# Fitting a nanobody to a RelE/ParE family toxin

An exposed tryptophan surrounded by charged side chains poses a double problem for a binder. The ring offers a surface to bury, but covering it also takes water away from nearby charges, which then need new partners. That is the situation on a largely helical face of a type II toxin-antitoxin system RelE/ParE family toxin from Hymenobacter.

The target sequence is: MSDSNGQIRSLKIYGDEFWTFYNKQNQKIQDRILWTFRLIREIPVVPEKYLKHLTGTVGLYEIRISAGSDIFRIFCFFDEGRLVIVLNGFQKKTQKTPPNEIERAERLRKQYYEDKAK

The starting binder, a nanobody of 121 residues, is: QVQLVESGGGLVQAGGSLRLSCAASGRTSGIILMGWFRQAPGKEREFVAVVGRNGDDTDYAHSVKGRFTISRDNAKNTVYLQMNSLKPEDTAVYYCAVVIPVSPYRVSMYWGQGTQVTVSS

The two are predicted to dock like this:
Amino acid sequence: MSDSNGQIRSLKIYGDEFWTFYNKQNQKIQDRILWTFRLIREIPVVPEKYLKHLTGTVGLYEIRISAGSDIFRIFCFFDEGRLVIVLNGFQKKTQKTPPNEIERAERLRKQYYEDKAK
Amino acid sequence: QVQLVESGGGLVQAGGSLRLSCAASGRTSGIILMGWFRQAPGKEREFVAVVGRNGDDTDYAHSVKGRFTISRDNAKNTVYLQMNSLKPEDTAVYYCAVVIPVSPYRVSMYWGQGTQVTVSS
Repeated sequence: MSDSNGQIRSLKIYGDEFWTFYNKQNQKIQDRILWTFRLIREIPVVPEKYLKHLTGTVGLYEIRISAGSDIFRIFCFFDEGRLVIVLNGFQKKTQKTPPNEIERAERLRKQYYEDKAK
Repeated sequence: QVQLVESGGGLVQAGGSLRLSCAASGRTSGIILMGWFRQAPGKEREFVAVVGRNGDDTDYAHSVKGRFTISRDNAKNTVYLQMNSLKPEDTAVYYCAVVIPVSPYRVSMYWGQGTQVTVSS
């Protein structure tokens, strides 16, 4: 069966920061990222183990990737038309989300909308 | 151009076991992940289990962890789901899926037609 199933979301990578992060990861993590992006595009209810609202923010979500003890997060948000905008990724070294990564995601979201308005 | 054929579904009593198989054929070079999903009547399709390239990177839905085991045989391009301690809530159509790269940054996901698993109490 071909890859012709209806996708219910589109996914867009904004800027180069995500790809820089992605290219530093080993094959296992890269495979998991691409698969999780596909889940988000195709599955109506994505389990919270893979996609969850980031508490304390307005509309930021984290895409959640783990392999063994290695934990990664990729920040994203939803734009109109069921569009998921992927911003930055990082390895989570502690149990708390680093505030500077949240600030980076917020700056990227602002830049996205400024570019869209042009 | 990947064809997926599931087998091994059927009717089983609660507490029983089934083993699902899914064979991939066609353009199967480079399958990065193989997995199982399920859809019960009136519910959305949900994730069940996934296994990575070499069979050593597995993940499971919370509801099946400890009862189901996913494995793959890369020589046969086949993924298996061993389902033990089955419960009526496991009743669903089970779908096989494979993920294949189409470019360095993109993958495609292919689905089988599904196999019915019915668990009676």

Nothing here comes from measurement; every structure and every effect is predicted. Numbering runs sequentially along each chain, without an antibody scheme.

In the starting model, the binder's L33, F47, V50 and V99 gather around target W35. Its CDR2 loop supplies salt bridges, while CDR3 reaches from target W19 to R38. Each round mutates the best design so far, the incumbent, and is judged against it. Only an improvement is carried forward.

## Round 1: M to Q at position 109

Compared with the incumbent, this mutation produces far looser predicted binding. The binder's M109 lies against target R38, and with glutamine there the complex can no longer be modelled reliably. Glutamine has similar reach but a polar tip, so it may be a poorer cover for the hydrocarbon stem of the arginine.

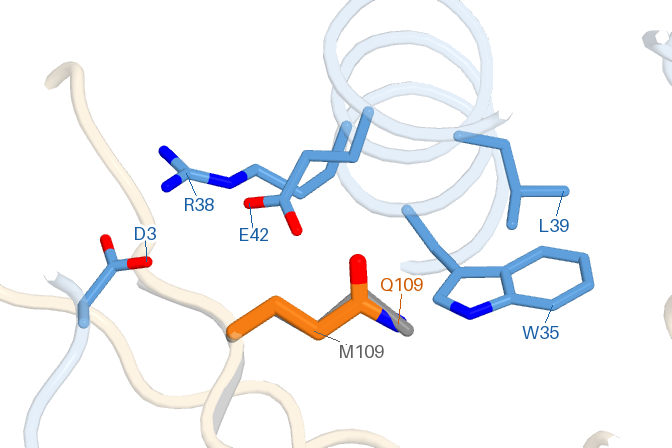
M to Q at position 109, laid onto the earlier pose, with the old side chain gray, the new one orange and target residues including W35, R38 and L39 blue. Throughout, dashed lines are the polar contacts of just the one model drawn; the discussion ignores those that don't recur across predictions.

## Round 2: V to I at position 107

This variant is predicted to perform far worse than the incumbent. Binder V107 nestles against target L34 and R38 and makes a backbone hydrogen bond to R38. Isoleucine yields no trustworthy docking, perhaps because even one extra carbon pushes that backbone out of place.

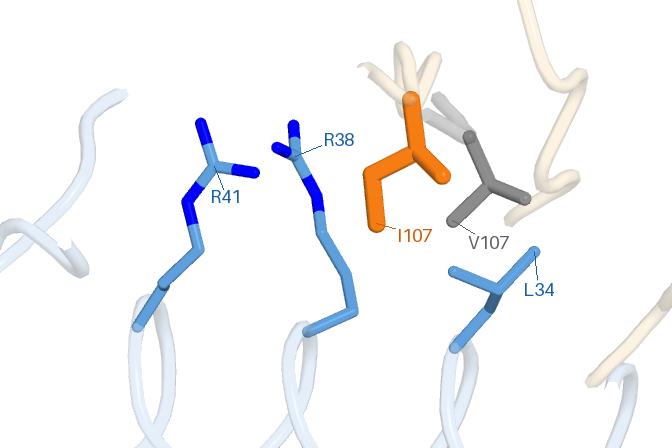
V to I at position 107, beside target L34, R38 and R41.

## Round 3: R to S at position 53

Predicted affinity is severely compromised. Binder R53 rests on target Q27 and forms a salt bridge with D31. Serine is short and neutral, and losing those contacts plausibly explains why the variant has no dependable placement.

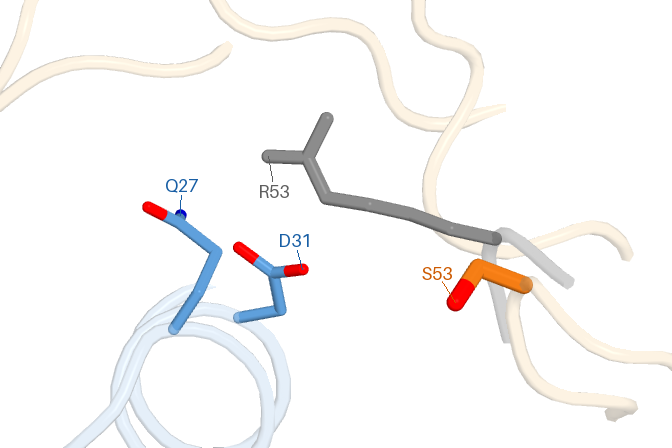
R to S at position 53, beside target Q27 and D31.

## Round 4: I to H at position 32 and M to E at position 109

The double mutant is modelled as a far worse binder than the incumbent. Binder I32 originally touches target D31, and binder M109 touches target R38. Glutamate might seem a natural partner for that arginine, yet no convincing complex emerges. This fits a nonpolar preference at position 109, although the histidine could also be responsible.

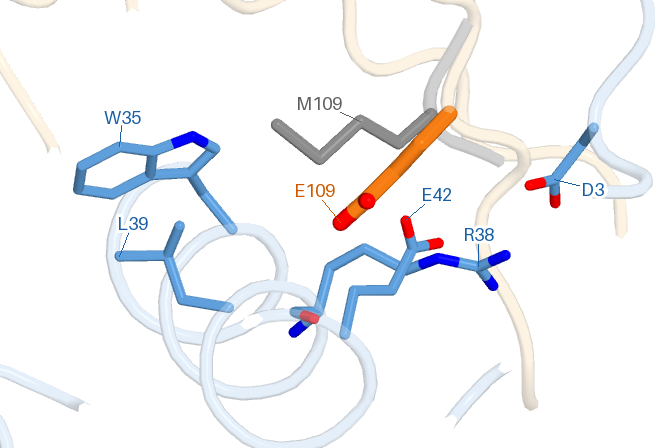
M to E at position 109, laid onto the earlier pose near target W35, R38 and E42.

## Round 5: D to R at position 59 and S to A at position 108

This binder is a far weaker predicted hit than the incumbent. Its D59 had salt bridges to target R32 and K49 and a hydrogen bond to Y50, whereas its S108 only grazed target R38. The variant's position on the target is uncertain. A positive charge placed between two others is the likelier cause, but the mutations are not tested separately.

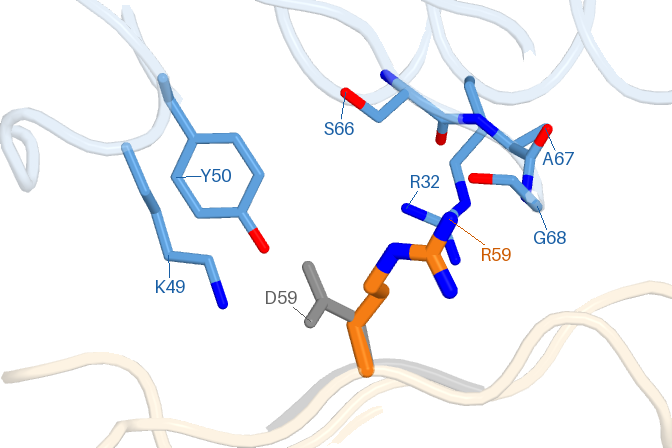
D to R at position 59, laid onto the earlier pose near target R32, K49 and Y50.

## Round 6: Y to D at position 105

The mutation produces far looser computed binding than the incumbent's. Binder Y105 lies across target W19, Y22 and N23 and hydrogen bonds to N23. With aspartate, no clear binding mode appears, suggesting that a small charged group cannot replace a ring on this aromatic patch.

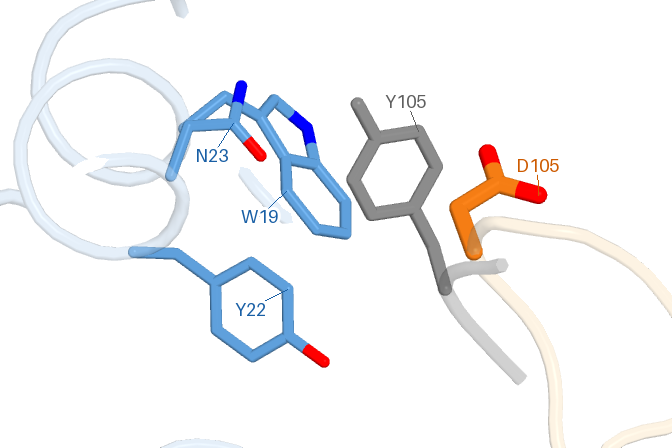
Y to D at position 105, beside target W19, Y22 and N23.

## Round 7: R to H at position 53

In the prediction, this variant performs far worse than the incumbent. Like serine, histidine leaves the docking unresolved. It is shorter than arginine and mostly neutral, so both results suggest that this design relies on a long, positive side chain to reach target Q27 and D31.

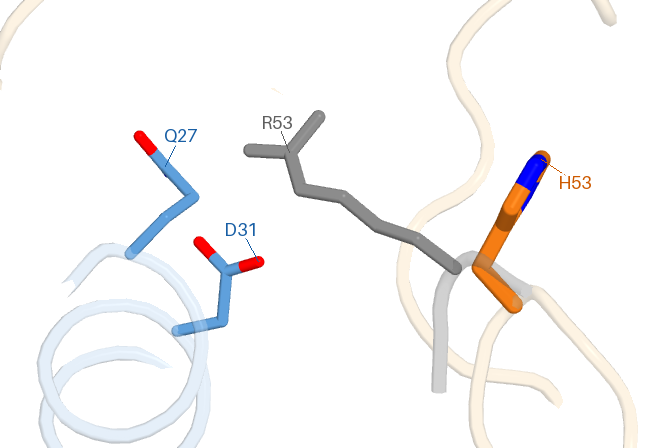
R to H at position 53, beside target Q27 and D31.

## Round 8: P to R at position 104

Predicted affinity improves, and the variant becomes the incumbent. Proline only brushed target Y22, while R104 makes a backbone hydrogen bond to Y22 and a hydrogen bond to target N23. Elsewhere, binder D57 gains a backbone hydrogen bond to target R32. Removing the rigid proline ring may let CDR3 settle against the helix.

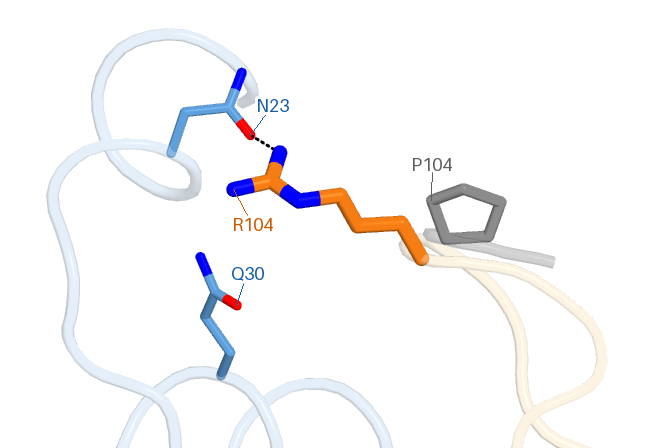
P to R at position 104, beside target N23 and Q30.

## Round 9: G to I at position 35

The variant is expected to be a far worse binder than the incumbent. Isoleucine presses against target W35, which glycine hardly reached. However, binder F37 loses W35, and binder L33 and R53 lose their packing on target D31 and Q27, respectively. A side chain branched close to the backbone may act as a wedge, making its own contact at the expense of others.

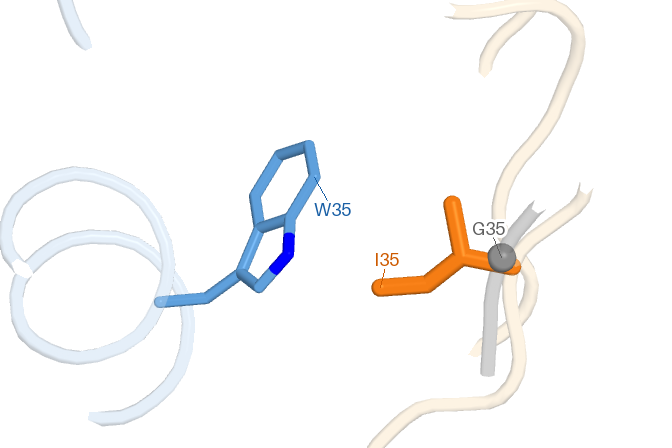
G to I at binder position 35, beside target W35.

## Round 10: R to D at position 106

This binder is a stronger predicted hit and takes over as incumbent, keeping R104. The old arginine merely skimmed target L34. Aspartate forms a salt bridge with target R41, and binder V107 recovers its backbone hydrogen bond to target R38. The likely benefit is that a negative charge now faces those two arginines in place of a positive one.

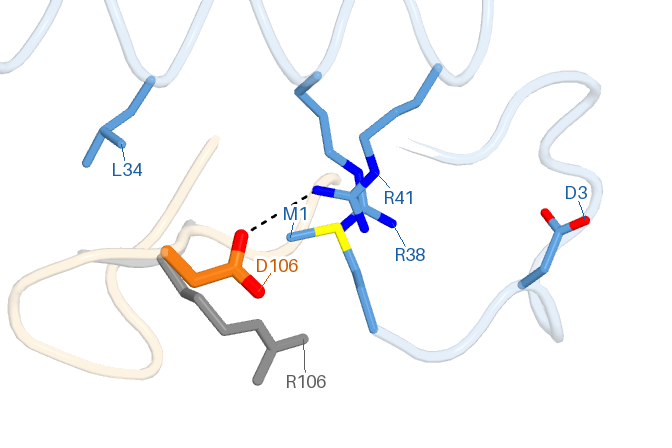
R to D at position 106, near target L34, R38 and R41.

## Round 11: L to V at position 33 and T to K at position 58

Together these produce predicted binding about equivalent to the incumbent's, so neither is kept. Binder V33 retains target W35 but no longer reaches D31. Binder K58 finds no lasting partner, where threonine had only a glancing contact with target R32. Packing on target V45 and Q27 also lapses, suggesting some slack at the rim of the interface.

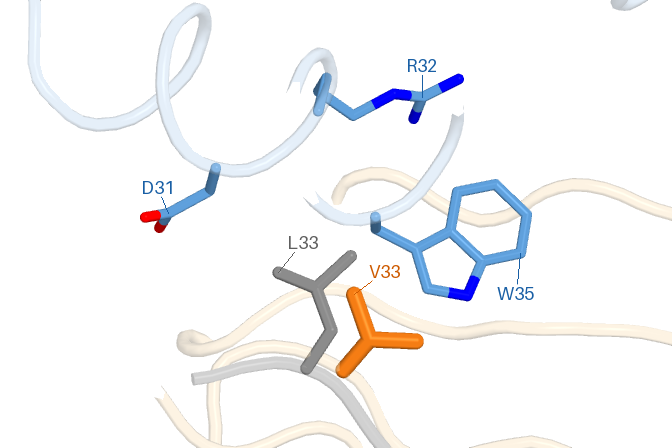
L to V at position 33, beside target D31, R32 and W35.

## Round 12: V to Q at position 50 and Y to Q at position 105

The variant is predicted to perform worse than the incumbent. Binder Q50 still lies on target W35 and adds hydrogen bonds to W35 and target Y50. Binder Q105 keeps target W19 but gives up Y22 and N23, and binder F37 loses target I43. Removing the tyrosine ring may outweigh the new bonds, which would agree with round 6, though the pair cannot settle it.

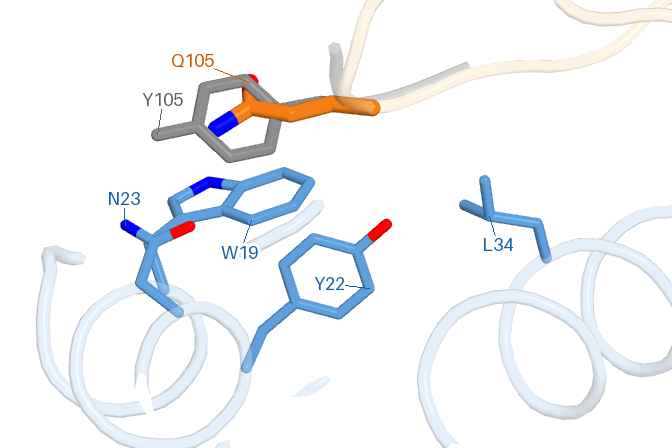
Y to Q at position 105, near target W19, Y22 and N23.

## Round 13: D to S at position 106 and V to N at position 107

Computed affinity is severely compromised. Serine drops the salt bridge to target R41. Asparagine keeps the backbone hydrogen bond to target R38 and adds another bond to it, but forfeits valine's packing on L34 and R38. The added bond apparently cannot repay the combined loss of charge pairing and nonpolar contact.

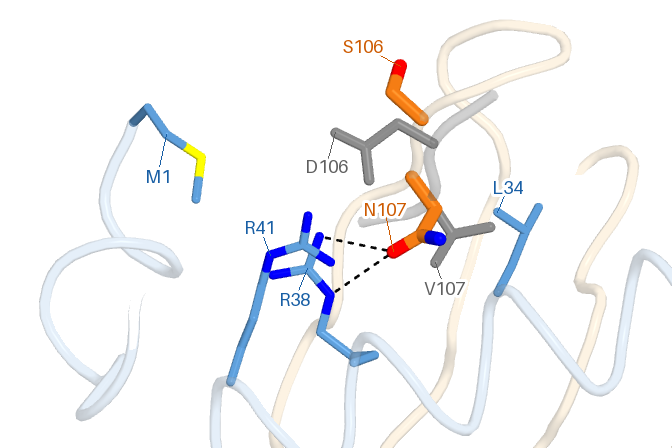
D to S at position 106 and V to N at position 107, near target L34, R38 and R41.

## Round 14: V to D at position 50

This variant is modelled as about as good a binder as the incumbent, which stays. Aspartate preserves the contact with target W35, hydrogen bonds to target W35 and Y50, and pairs with target R32, while binder W111 loses target I43. Stripping water from a carboxylate is costly, and the new bonds may only just cover that cost.

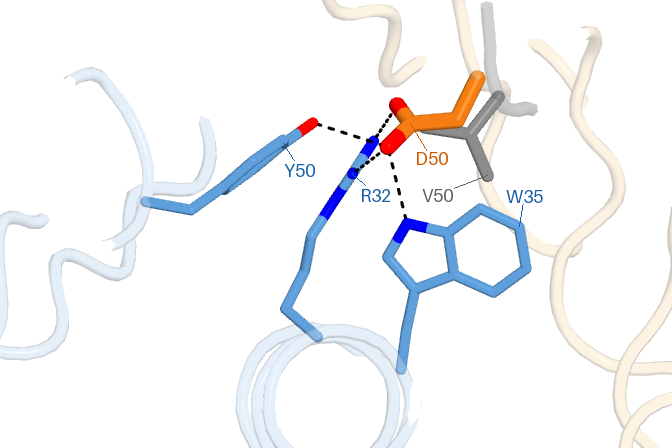
V to D at binder position 50, beside target R32, W35 and Y50.

## Round 15: G to L at position 35 and V to L at position 50

The result is a predicted hit comparable to the incumbent, and it is not kept. Both leucines touch target W35, and L50 also reaches target R32. Other binder residues gain contacts with target K49, R38 and L39 but lose them with D31, I43 and P44, in what looks like an even trade. Position 35 can therefore accept bulk in this setting, so isoleucine's problem may have been its shape.

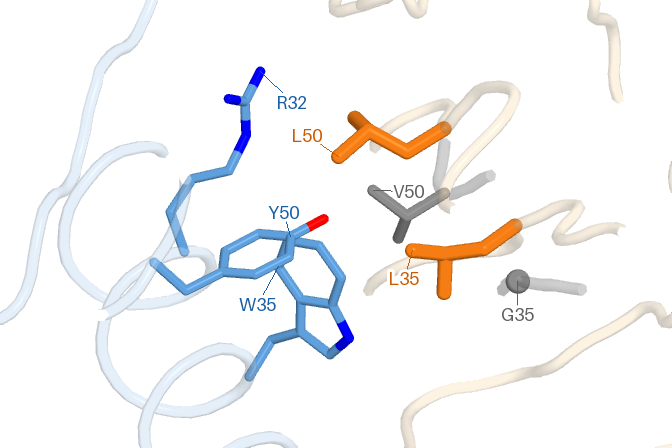
G to L at position 35 and V to L at position 50, beside target R32, W35 and Y50.

## Round 16: G to W at position 52 and S to T at position 108

These mutations produce tighter predicted binding, and both join the incumbent. Glycine had no stable contact, whereas W52 spreads over target D31, R32 and W35. Threonine, like serine, scarcely meets target R38, although binder D106 gains a salt bridge to it.

Binder L33 loses target D31, and binder R53 loses both Q27 and D31, contacts that seemed essential earlier. The broad tryptophan ring plausibly compensates, but this round does not isolate it.

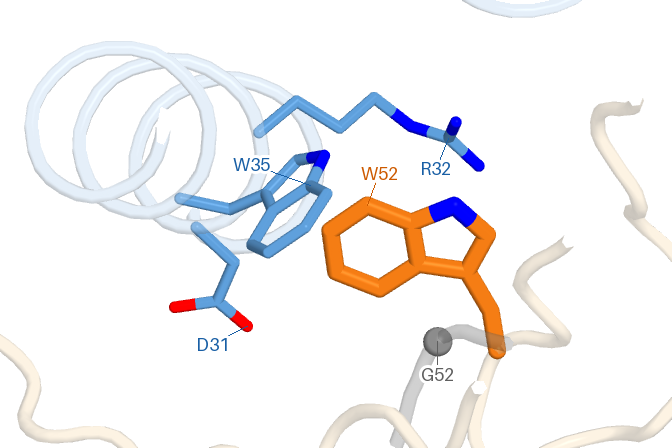
G to W at position 52, beside target D31, R32 and W35.

## Round 17: D to E at position 57

Predicted affinity is essentially unaltered, and D57 stays. The longer glutamate keeps the salt bridge to target R32 and adds one to K28. Competition from water and the cost of ordering a more flexible side chain may cancel the gain.

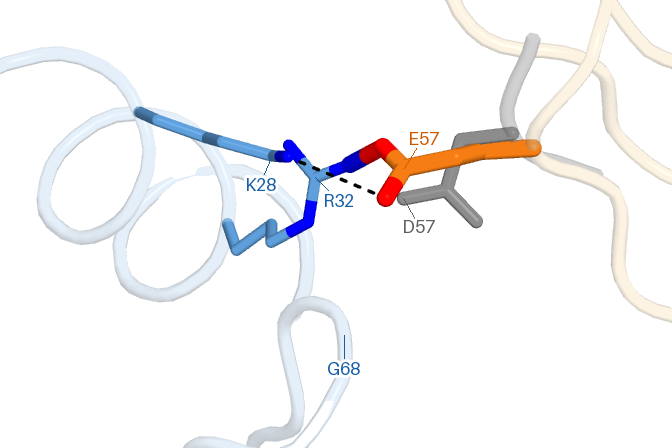
D to E at position 57, near target K28 and R32.

## Round 18: W to L at position 52 and V to D at position 107

The variant is predicted to be a worse binder than the incumbent. Leucine covers target D31 and R32 but misses W35. Aspartate keeps the backbone bond to target R38 and adds a salt bridge, but gives up packing on L34 and R38.

The binder also shifts: its R53 regains target D31, while its V99 leaves target W35 and its R104 loses the bond to target Y22. Reduced nonpolar cover at either mutated site could explain the decline.

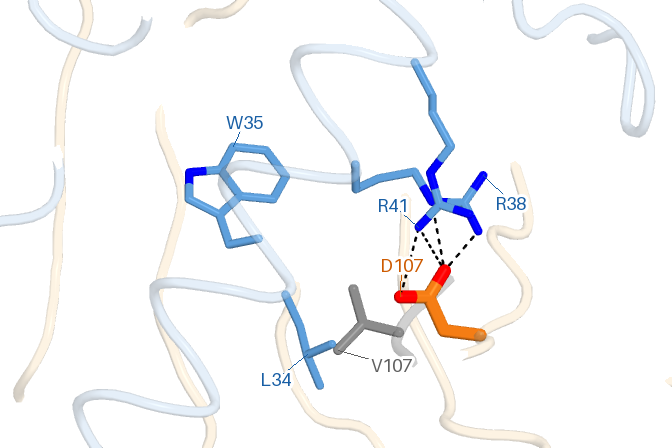
V to D at position 107, near target L34, W35, R38 and R41.

## Round 19: R to P at position 104 and T to S at position 108

With both starting residues restored, the binder is a comparable predicted hit, and the incumbent stands. Proline now makes the same backbone hydrogen bond to target Y22 as arginine, and position 108 remains at the fringe of target R38. This suggests that arginine is no longer needed in this background, and that W52 supplied most of the gain in round 16.

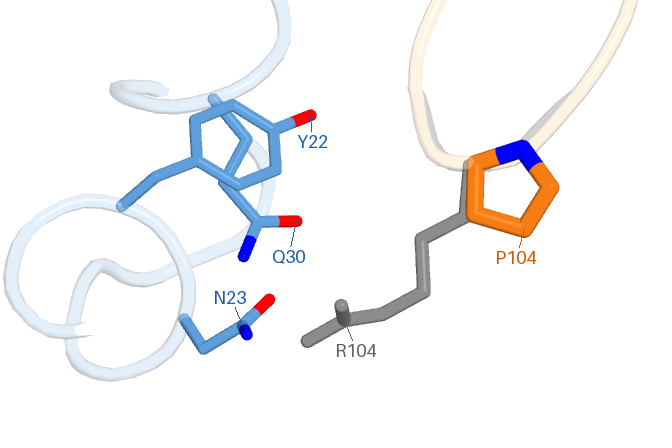
R to P at position 104, beside target Y22, N23 and Q30.

## The resulting design

The best design comes from round 16. It carries G to W at position 52, P to R at position 104, R to D at position 106 and S to T at position 108. It is predicted to bind far better than the start, and its interface is modelled with confidence.

Its sequence is: QVQLVESGGGLVQAGGSLRLSCAASGRTSGIILMGWFRQAPGKEREFVAVVWRNGDDTDYAHSVKGRFTISRDNAKNTVYLQMNSLKPEDTAVYYCAVVIPVSRYDVTMYWGQGTQVTVSS

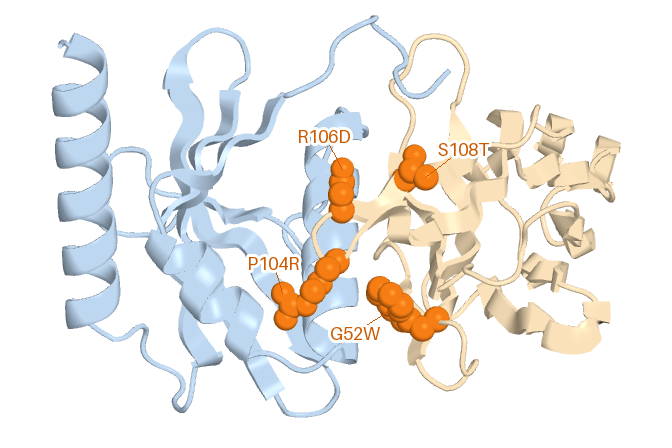
The whole final complex, with the target pale blue, the binder pale orange and side chains that differ from the start as orange spheres.

## What this target wants

The predictions favor broad cover around target W35, with a large aromatic residue at binder position 52 alongside L33, F37, V50 and V99. In CDR3 they favor tyrosine at 105 against target W19 and Y22, valine at 107 against target L34 and R38, and methionine at 109 against target W35 and R38.

Around that core, they favor acids facing the target's bases: binder D106 for R38 and R41, binder D59 for K49, and either acid at binder position 57 for R32. Binder positions 50, 104 and 108 appear more forgiving.

The changes to avoid are isoleucine at 35 or 107, aspartate at 105, and serine or histidine at 53 while that arginine holds target D31. Paired mutations also caution against positive charge at 59 and polar residues at 107, and both variants with a polar residue at 109 fare poorly. On this surface, extra hydrogen bonds and salt bridges are generally not predicted to make up for lost nonpolar packing.